Editing a minibinder against a Methanobacterium nitrogen fixation protein

The target is a nitrogen fixation protein from Methanobacterium.

Target sequence: MKIAVASSNGQQVDYHFGNSPHFLIFELENMKVNFLEIRNTGPEKHKNHDDIFNIRYKLLKDCQMIVCSKIGNEPFIKLKKSGINILEYEGDLESAILKAASFAK

Starting 92-residue binder: MSRKERRALLREGIKNLDFIMEMAKGPDLFEDNLEEIKKALKRAGEAIRDMRLKIKLHMAVYQAEQDASPENLKEVRKVARRVKRVFLKELA

Structure prediction before any mutation:
């Protein structure tokens, strides 16, 4: 299971989904958490909500979960419809990952 | 993983960390070798058990990729050296 985390520094979950310039990617396997990579959203030349969402969706569509400090209702609904779970959490990244792990069996 | 396999992984990790530190000595060197640095980072990362330290190393390389400033390159070298010390301590 891949988990994307909106973190500025890898210590705190502190980015909003729509504002995050990158996401940290973790893999959860048999209750073990592994850090995989950092994915960059790239330069954003458009400001509308659909473009901002689409960039992030294409970047993260292989993930089963996204952890971010905040997310708007429309992107939340769109991600849920695509089969991606969302955890809104602000605070310690390791604590967020442990909470996200409760969604895996 | 056997103790022998673990030790081989650590020794390869040290070689990859030395490569990263060498390539992080200047912005042109870093930027010209970025793909190989990322490969070395991934391979060295396989040996890192401390997830916080693994993230710190990845973040340092990522920040230097965005901006190869002397500060960011120094941070790459500092964190890579810290990881190398951890590997050497385990091999001792």

Every structure and outcome here is a computed prediction, with no binding measurements behind it.

1. Q: Might M51→F/K54→E/I55→V/M59→I, all in binder helix 3, damage binding relative to the starting design, our incumbent?

A: Yes, binding is predicted to worsen, so the incumbent stays. F51 keeps target F26 and V33 and adds E94, V55 keeps target G10, F26 and F35, and I59 adds target L24 to N9 and I38. E54 still lies against target F35 but loses lysine's hydrogen bond to its backbone. That loss may matter, though the edits cannot be separated.

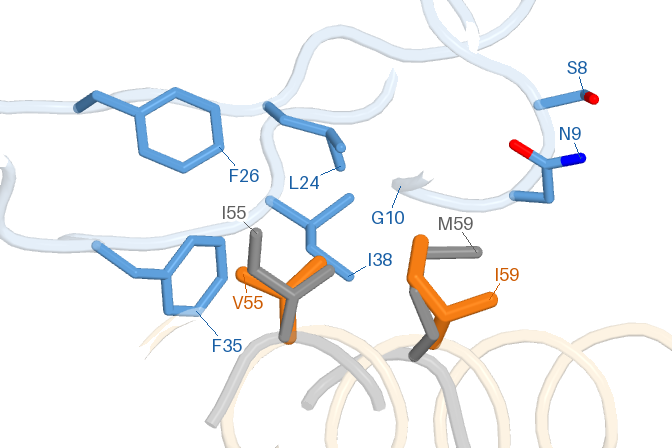
M59→I/I55→V near target N9, L24, F26, F35 and I38, with old side chains gray, new ones orange and target residues blue. Dashes in these pictures mark polar contacts in a single prediction; the text goes by what most predictions agree on, which may be fewer bonds.

2. Q: Can M51→F/M59→F/Y62→L/Q66→N be regarded as beneficial for engaging the target?

A: No, it is predicted to be detrimental. F59 spreads onto target S8, H22 and L24, but F51 trades target V33 for E94, and N66 loses a faint contact with target N40. Leucine cannot make Y62's hydrogen bonds to target H22 and N40, and only grazes the site. Extra packing apparently fails to compensate.

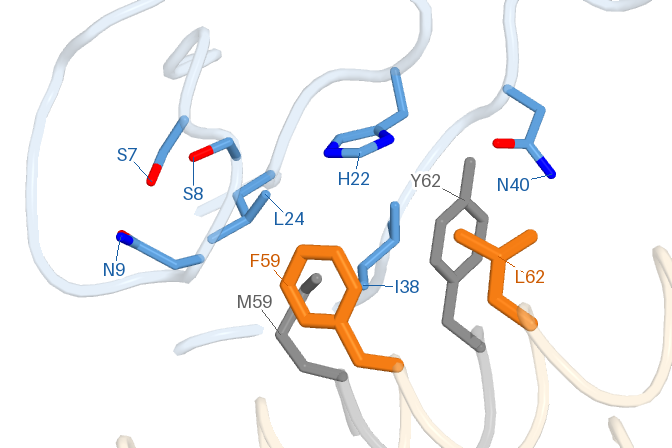
M59→F/Y62→L near target S8, N9, H22, L24, I38 and N40.

3. Q: How would you characterise the impact of K54→F/Y62→E on the bound state?

A: It is greatly destabilised in the prediction, and the binder cannot be placed reliably. Phenylalanine lacks the donor K54 offers the backbone of target F35, and glutamate lacks the ring Y62 rests against target H22 and I38. Disturbing both sites may be too much.

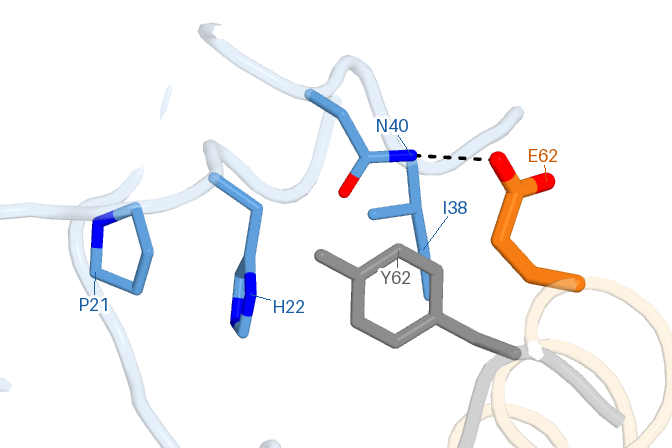
Y62→E near target P21, H22, I38 and N40.

4. Q: Is M59→F/Y62→Q positive, negative or null for affinity?

A: Negative, the prediction says. F59 adds target H22 and L24. Q62 keeps a hydrogen bond to target N40 but gives up the one to H22, along with packing against H22 and I38. A polar tip seems to do only part of tyrosine's job.

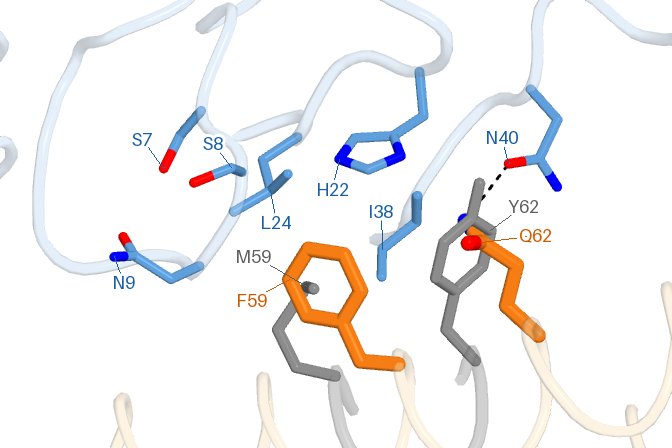
M59→F/Y62→Q near target N9, H22, L24, I38 and N40.

5. Q: Is M51→L/K54→R/M59→F/Y62→L likely to harm binding?

A: Yes, the predicted harm is large, and no trustworthy complex emerges. Candidate 2 held a pose with the same F59 and L62, which casts suspicion on L51, beside target F26 and V33, or R54, beside target F35. Neither is tested alone.

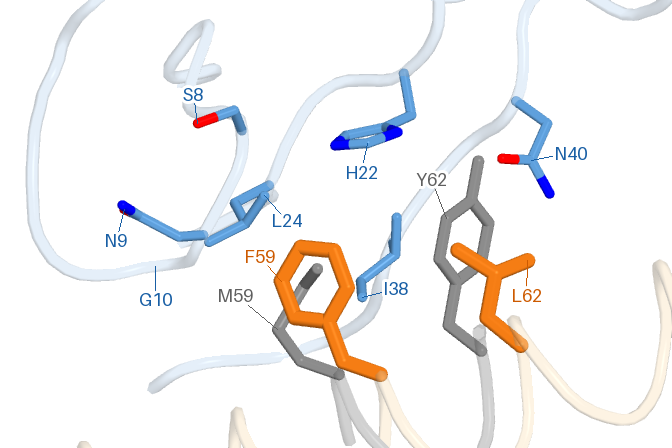
M59→F/Y62→L near target N9, H22, L24, I38 and N40.

6. Q: Does Y62→E/Q66→Y make this a weaker binder?

A: Yes, predicted binding is weaker. E62 touches target I38 and hydrogen-bonds to N40 but loses H22. Y66 finds no lasting partner, and binder I55 slips off target G10. Again, retaining the bond to N40 does not seem enough.

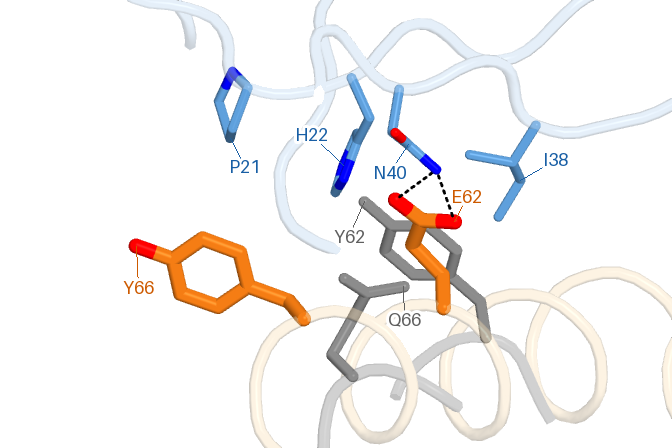
Y62→E/Q66→Y near target H22, I38 and N40.

7. Q: Should I worry about R52→K/I55→Q?

A: Yes, predicted binding is far worse, with no dependable pose. Lysine keeps the charge with which R52 forms salt bridges to target D92 and E94. Glutamine puts a polar amide where I55 nestles against target G10, F26 and F35, plausibly the costlier edit on this greasy surface.

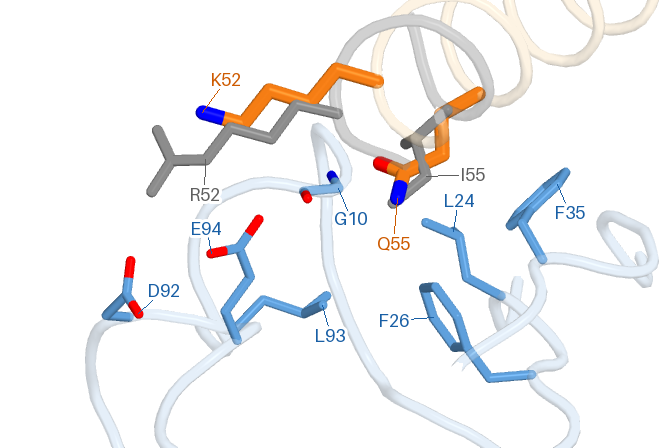
I55→Q/R52→K near target G10, F26, F35, D92 and E94.

8. Q: Does R52→Q/K54→F/H58→K/Q66→R benefit target engagement?

A: No, it is predicted to be severely detrimental, and the binder's position becomes uncertain. Q52 gives up the charge facing target D92 and E94, while R66 replaces a fringe contact with target N40. F54 and K58 remove a hydrogen-bond donor and a ring beside target F35, a possible cause.

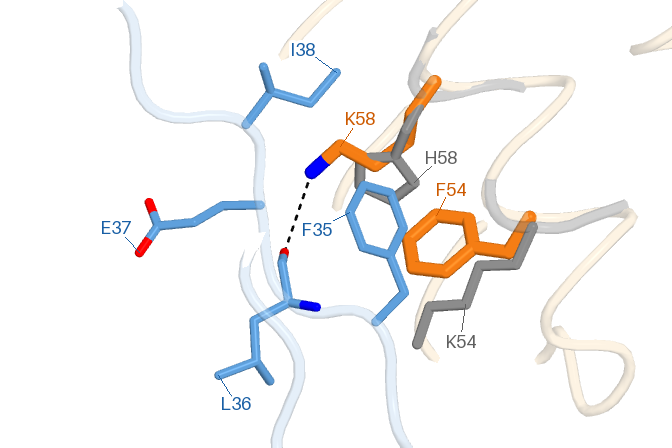
H58→K/K54→F near target F35, L36, E37 and I38.

9. Q: What does R52→Y/K56→A/H58→L/Q66→M do to the bound state?

A: The modelled bound state is greatly destabilised. Y52 exchanges the salt bridges for packing against target L93 and E94, and A56 settles against target Q11. L58 only skims target F35, and M66 has no stable partner. Unedited binder residues suffer too: M51 leaves target F26, K54 stops packing against F35, and Y62 loses its bond to H22. These losses may outweigh gains such as binder Q63's bond to the target S8 backbone.

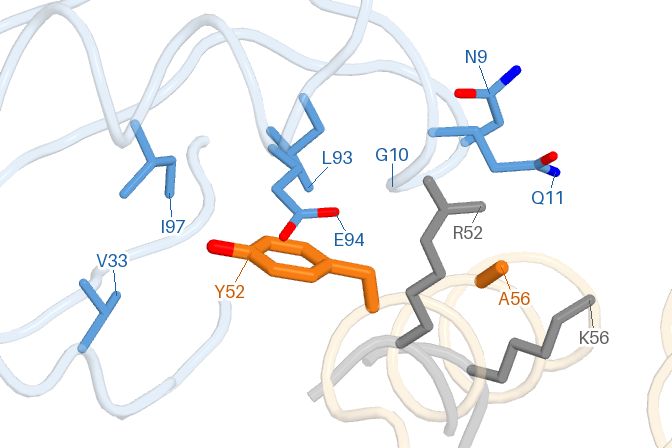
R52→Y/K56→A near target Q11, L93 and E94.

10. Q: How does M51→I/I55→Q/M59→S/Q66→L rate for affinity?

A: Strongly negative by prediction, with no credible docking. Besides reshaping position 51 and the peripheral 66, it makes two hydrophobic residues polar: I55, against target F26 and F35, and M59, against target N9 and I38. Stripping that nonpolar cover is a likely explanation.

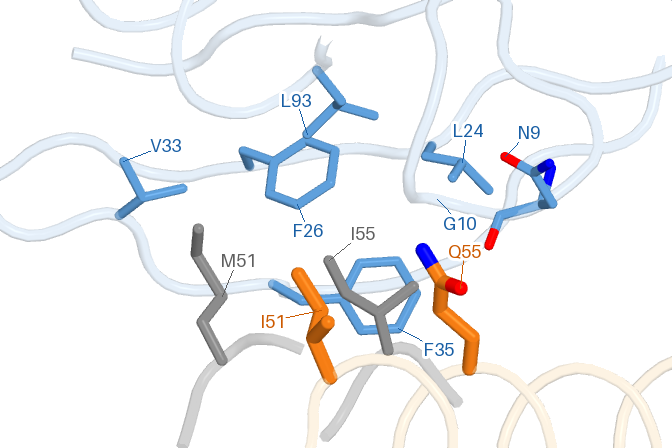
I55→Q/M51→I near target G10, F26, V33 and F35.

11. Q: Is I55→V/Y62→H/Q63→F/Q66→Y likely to be harmful?

A: Yes, it is expected to harm binding. V55 retains isoleucine's partners, F63 brushes target S8 as glutamine did, and Y66 gains a hydrogen bond to target N40. H62 holds only target I38, so its shorter ring may lack the reach for tyrosine's hydrogen bonds.

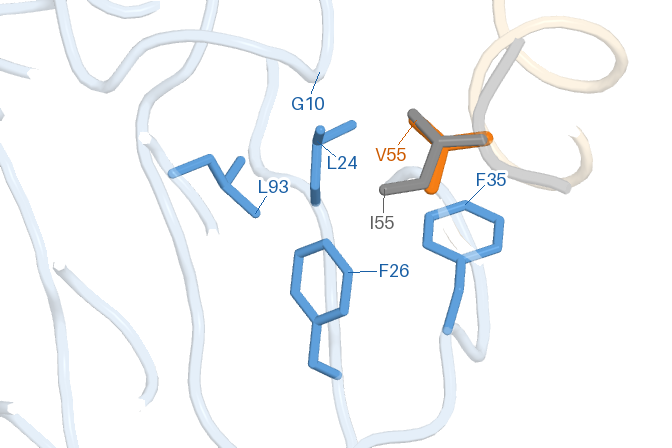
I55→V near target G10, L24, F26 and F35.

12. Q: Does Q63→N/Q66→R weaken the binder?

A: No, predicted binding is about unchanged, and the incumbent remains. N63 drops a marginal contact with target S8, and R66 grazes target N40 as glutamine did. These edge positions seem to bear little load.

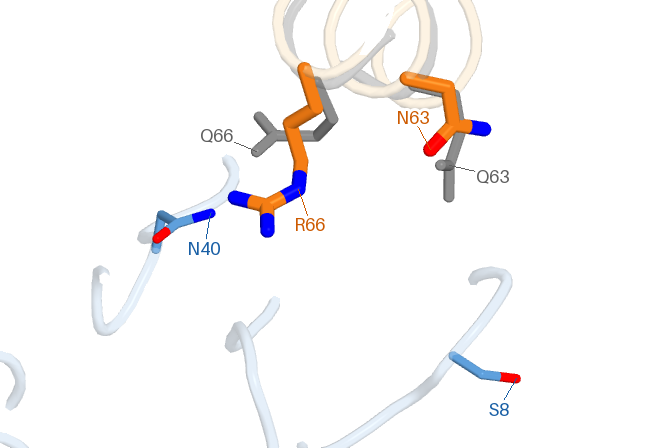
Q66→R/Q63→N near target S8 and N40.

13. Q: Is there reason to fear R52→S/K54→R/I55→V/Y62→D?

A: Yes, binding is predicted to worsen sharply, leaving no reliable structure. Serine and aspartate are much shorter than the residues that reach target E94 and H22, while the other edits alter packing around target F35. Blame cannot be apportioned.

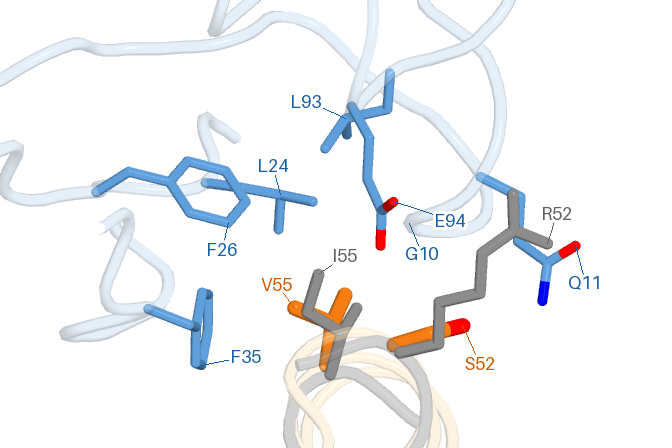
I55→V/R52→S near target G10, F26, F35 and E94.

14. Q: Would R52→N/I55→K/M59→F/Y62→W help engage the target?

A: No, the prediction is highly unfavorable and gives no convincing pose. N52 removes the salt-bridging charge, and F59 and W62 add bulk near target I38. K55 points a charge at target F26 and F35, where burying it would probably be costly.

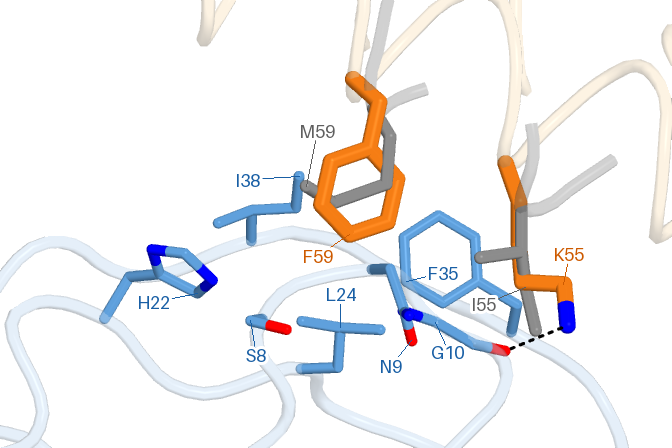
M59→F/I55→K near target N9, G10, L24, F35 and I38.

15. Q: How does K54→Q/K56→M/M59→Q/Q63→R affect the bound state?

A: It is predicted to be heavily destabilised, with the binding arrangement unresolved. Binder K56 and Q63 only skim target Q11 and S8. Suspicion therefore falls on losing K54 at target F35, or on putting polar Q59 against target I38.

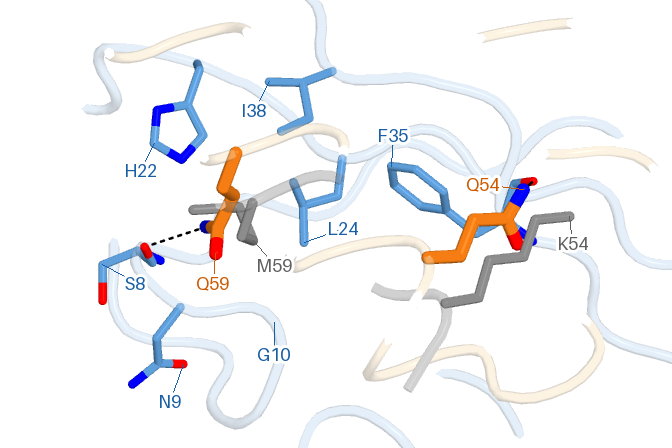
M59→Q/K54→Q near target N9, F35 and I38.

16. Q: Would you rate M21→K/D32→E/H58→Y/R85→K positive, negative or null for affinity?

A: Roughly null by prediction, so it is not adopted. Y58 keeps target F35 and extends to E37, and binder M51 picks up target E94. The other edits, in binder helices 1, 2 and 4, make no lasting target contact. The added contacts bring no evident gain.

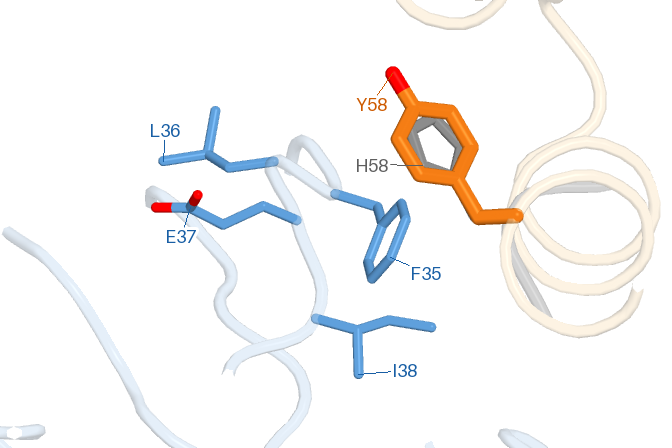
H58→Y near target F35 and E37.

17. Q: Is K4→E/R52→Q likely to hurt binding?

A: No, it is predicted to be beneficial, and becomes the incumbent. Q52 replaces the salt bridges to target D92 and E94 with a hydrogen bond to E94, against which binder M51 now rests. Position 4, in helix 1, stays clear of the target. The salt bridges appear dispensable, and Q52 alone is unlikely to explain candidate 8. Still, the contacts neither explain the gain nor assign it to one edit.

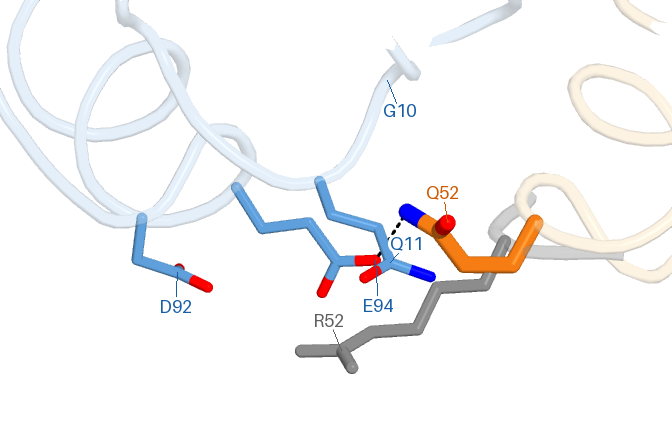
R52→Q near target D92 and E94.

18. Q: Does K25→R/L29→T/H58→Y/Q63→M weaken the new incumbent?

A: No, predicted binding is stronger, and all four edits are kept. The larger Y58 ring spans target F35 and E37, and binder M51 gains target F35. R25 in helix 1, T29 in helix 2 and M63 have no persistent target contact. Fuller coverage of F35 may help, but Y58 also appears in the neutral candidate 16, so it cannot take sole credit.

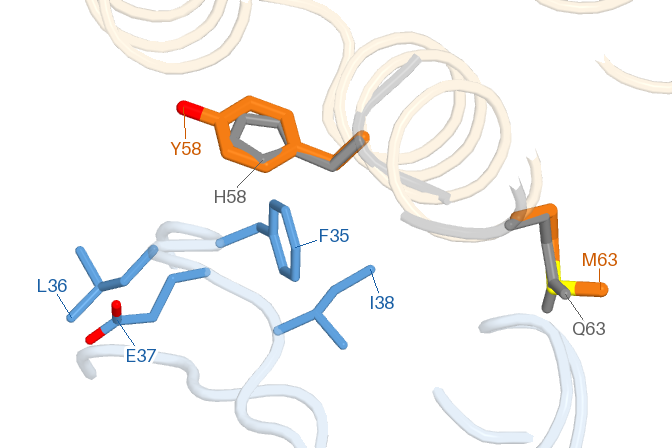
H58→Y/Q63→M near target F35 and E37.

Candidate 18 is the best design overall, carrying K4→E/K25→R/L29→T/R52→Q/H58→Y/Q63→M. Its interface is confidently modelled, and it is predicted to bind better than the start.

Final sequence: MSREERRALLREGIKNLDFIMEMARGPDTFEDNLEEIKKALKRAGEAIRDMQLKIKLYMAVYMAEQDASPENLKEVRKVARRVKRVFLKELA

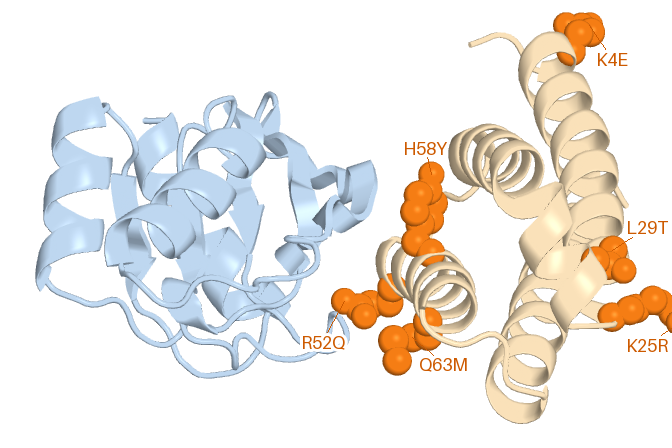
The final complex, with the target pale blue, the binder pale orange and side chains that differ from the start as orange spheres.

What does this target want? The predictions favor a binder whose helix 3 covers the target's strand surface with nonpolar side chains: M51 against F26, V33 and F35, I55 against F26 and F35, and M59 against N9 and I38. They also favor K54, hydrogen-bonded to the target F35 backbone, and Y62, which combines ring packing with hydrogen bonds to target H22 and N40. Every candidate replacing any of these five fares worse, though always with several edits at once.

At binder position 52, neutral glutamine bonded to target E94 suffices. At 58, a histidine or tyrosine ring suits target F35. Positions 63 and 66 look more tolerant, although Q66 hydrogen-bonds to target N40 in the final model. The predictions argue against polar or charged residues at 55, polar ones at 59, and giving up the hydrogen bonds at 54 or 62 in exchange for more packing nearby.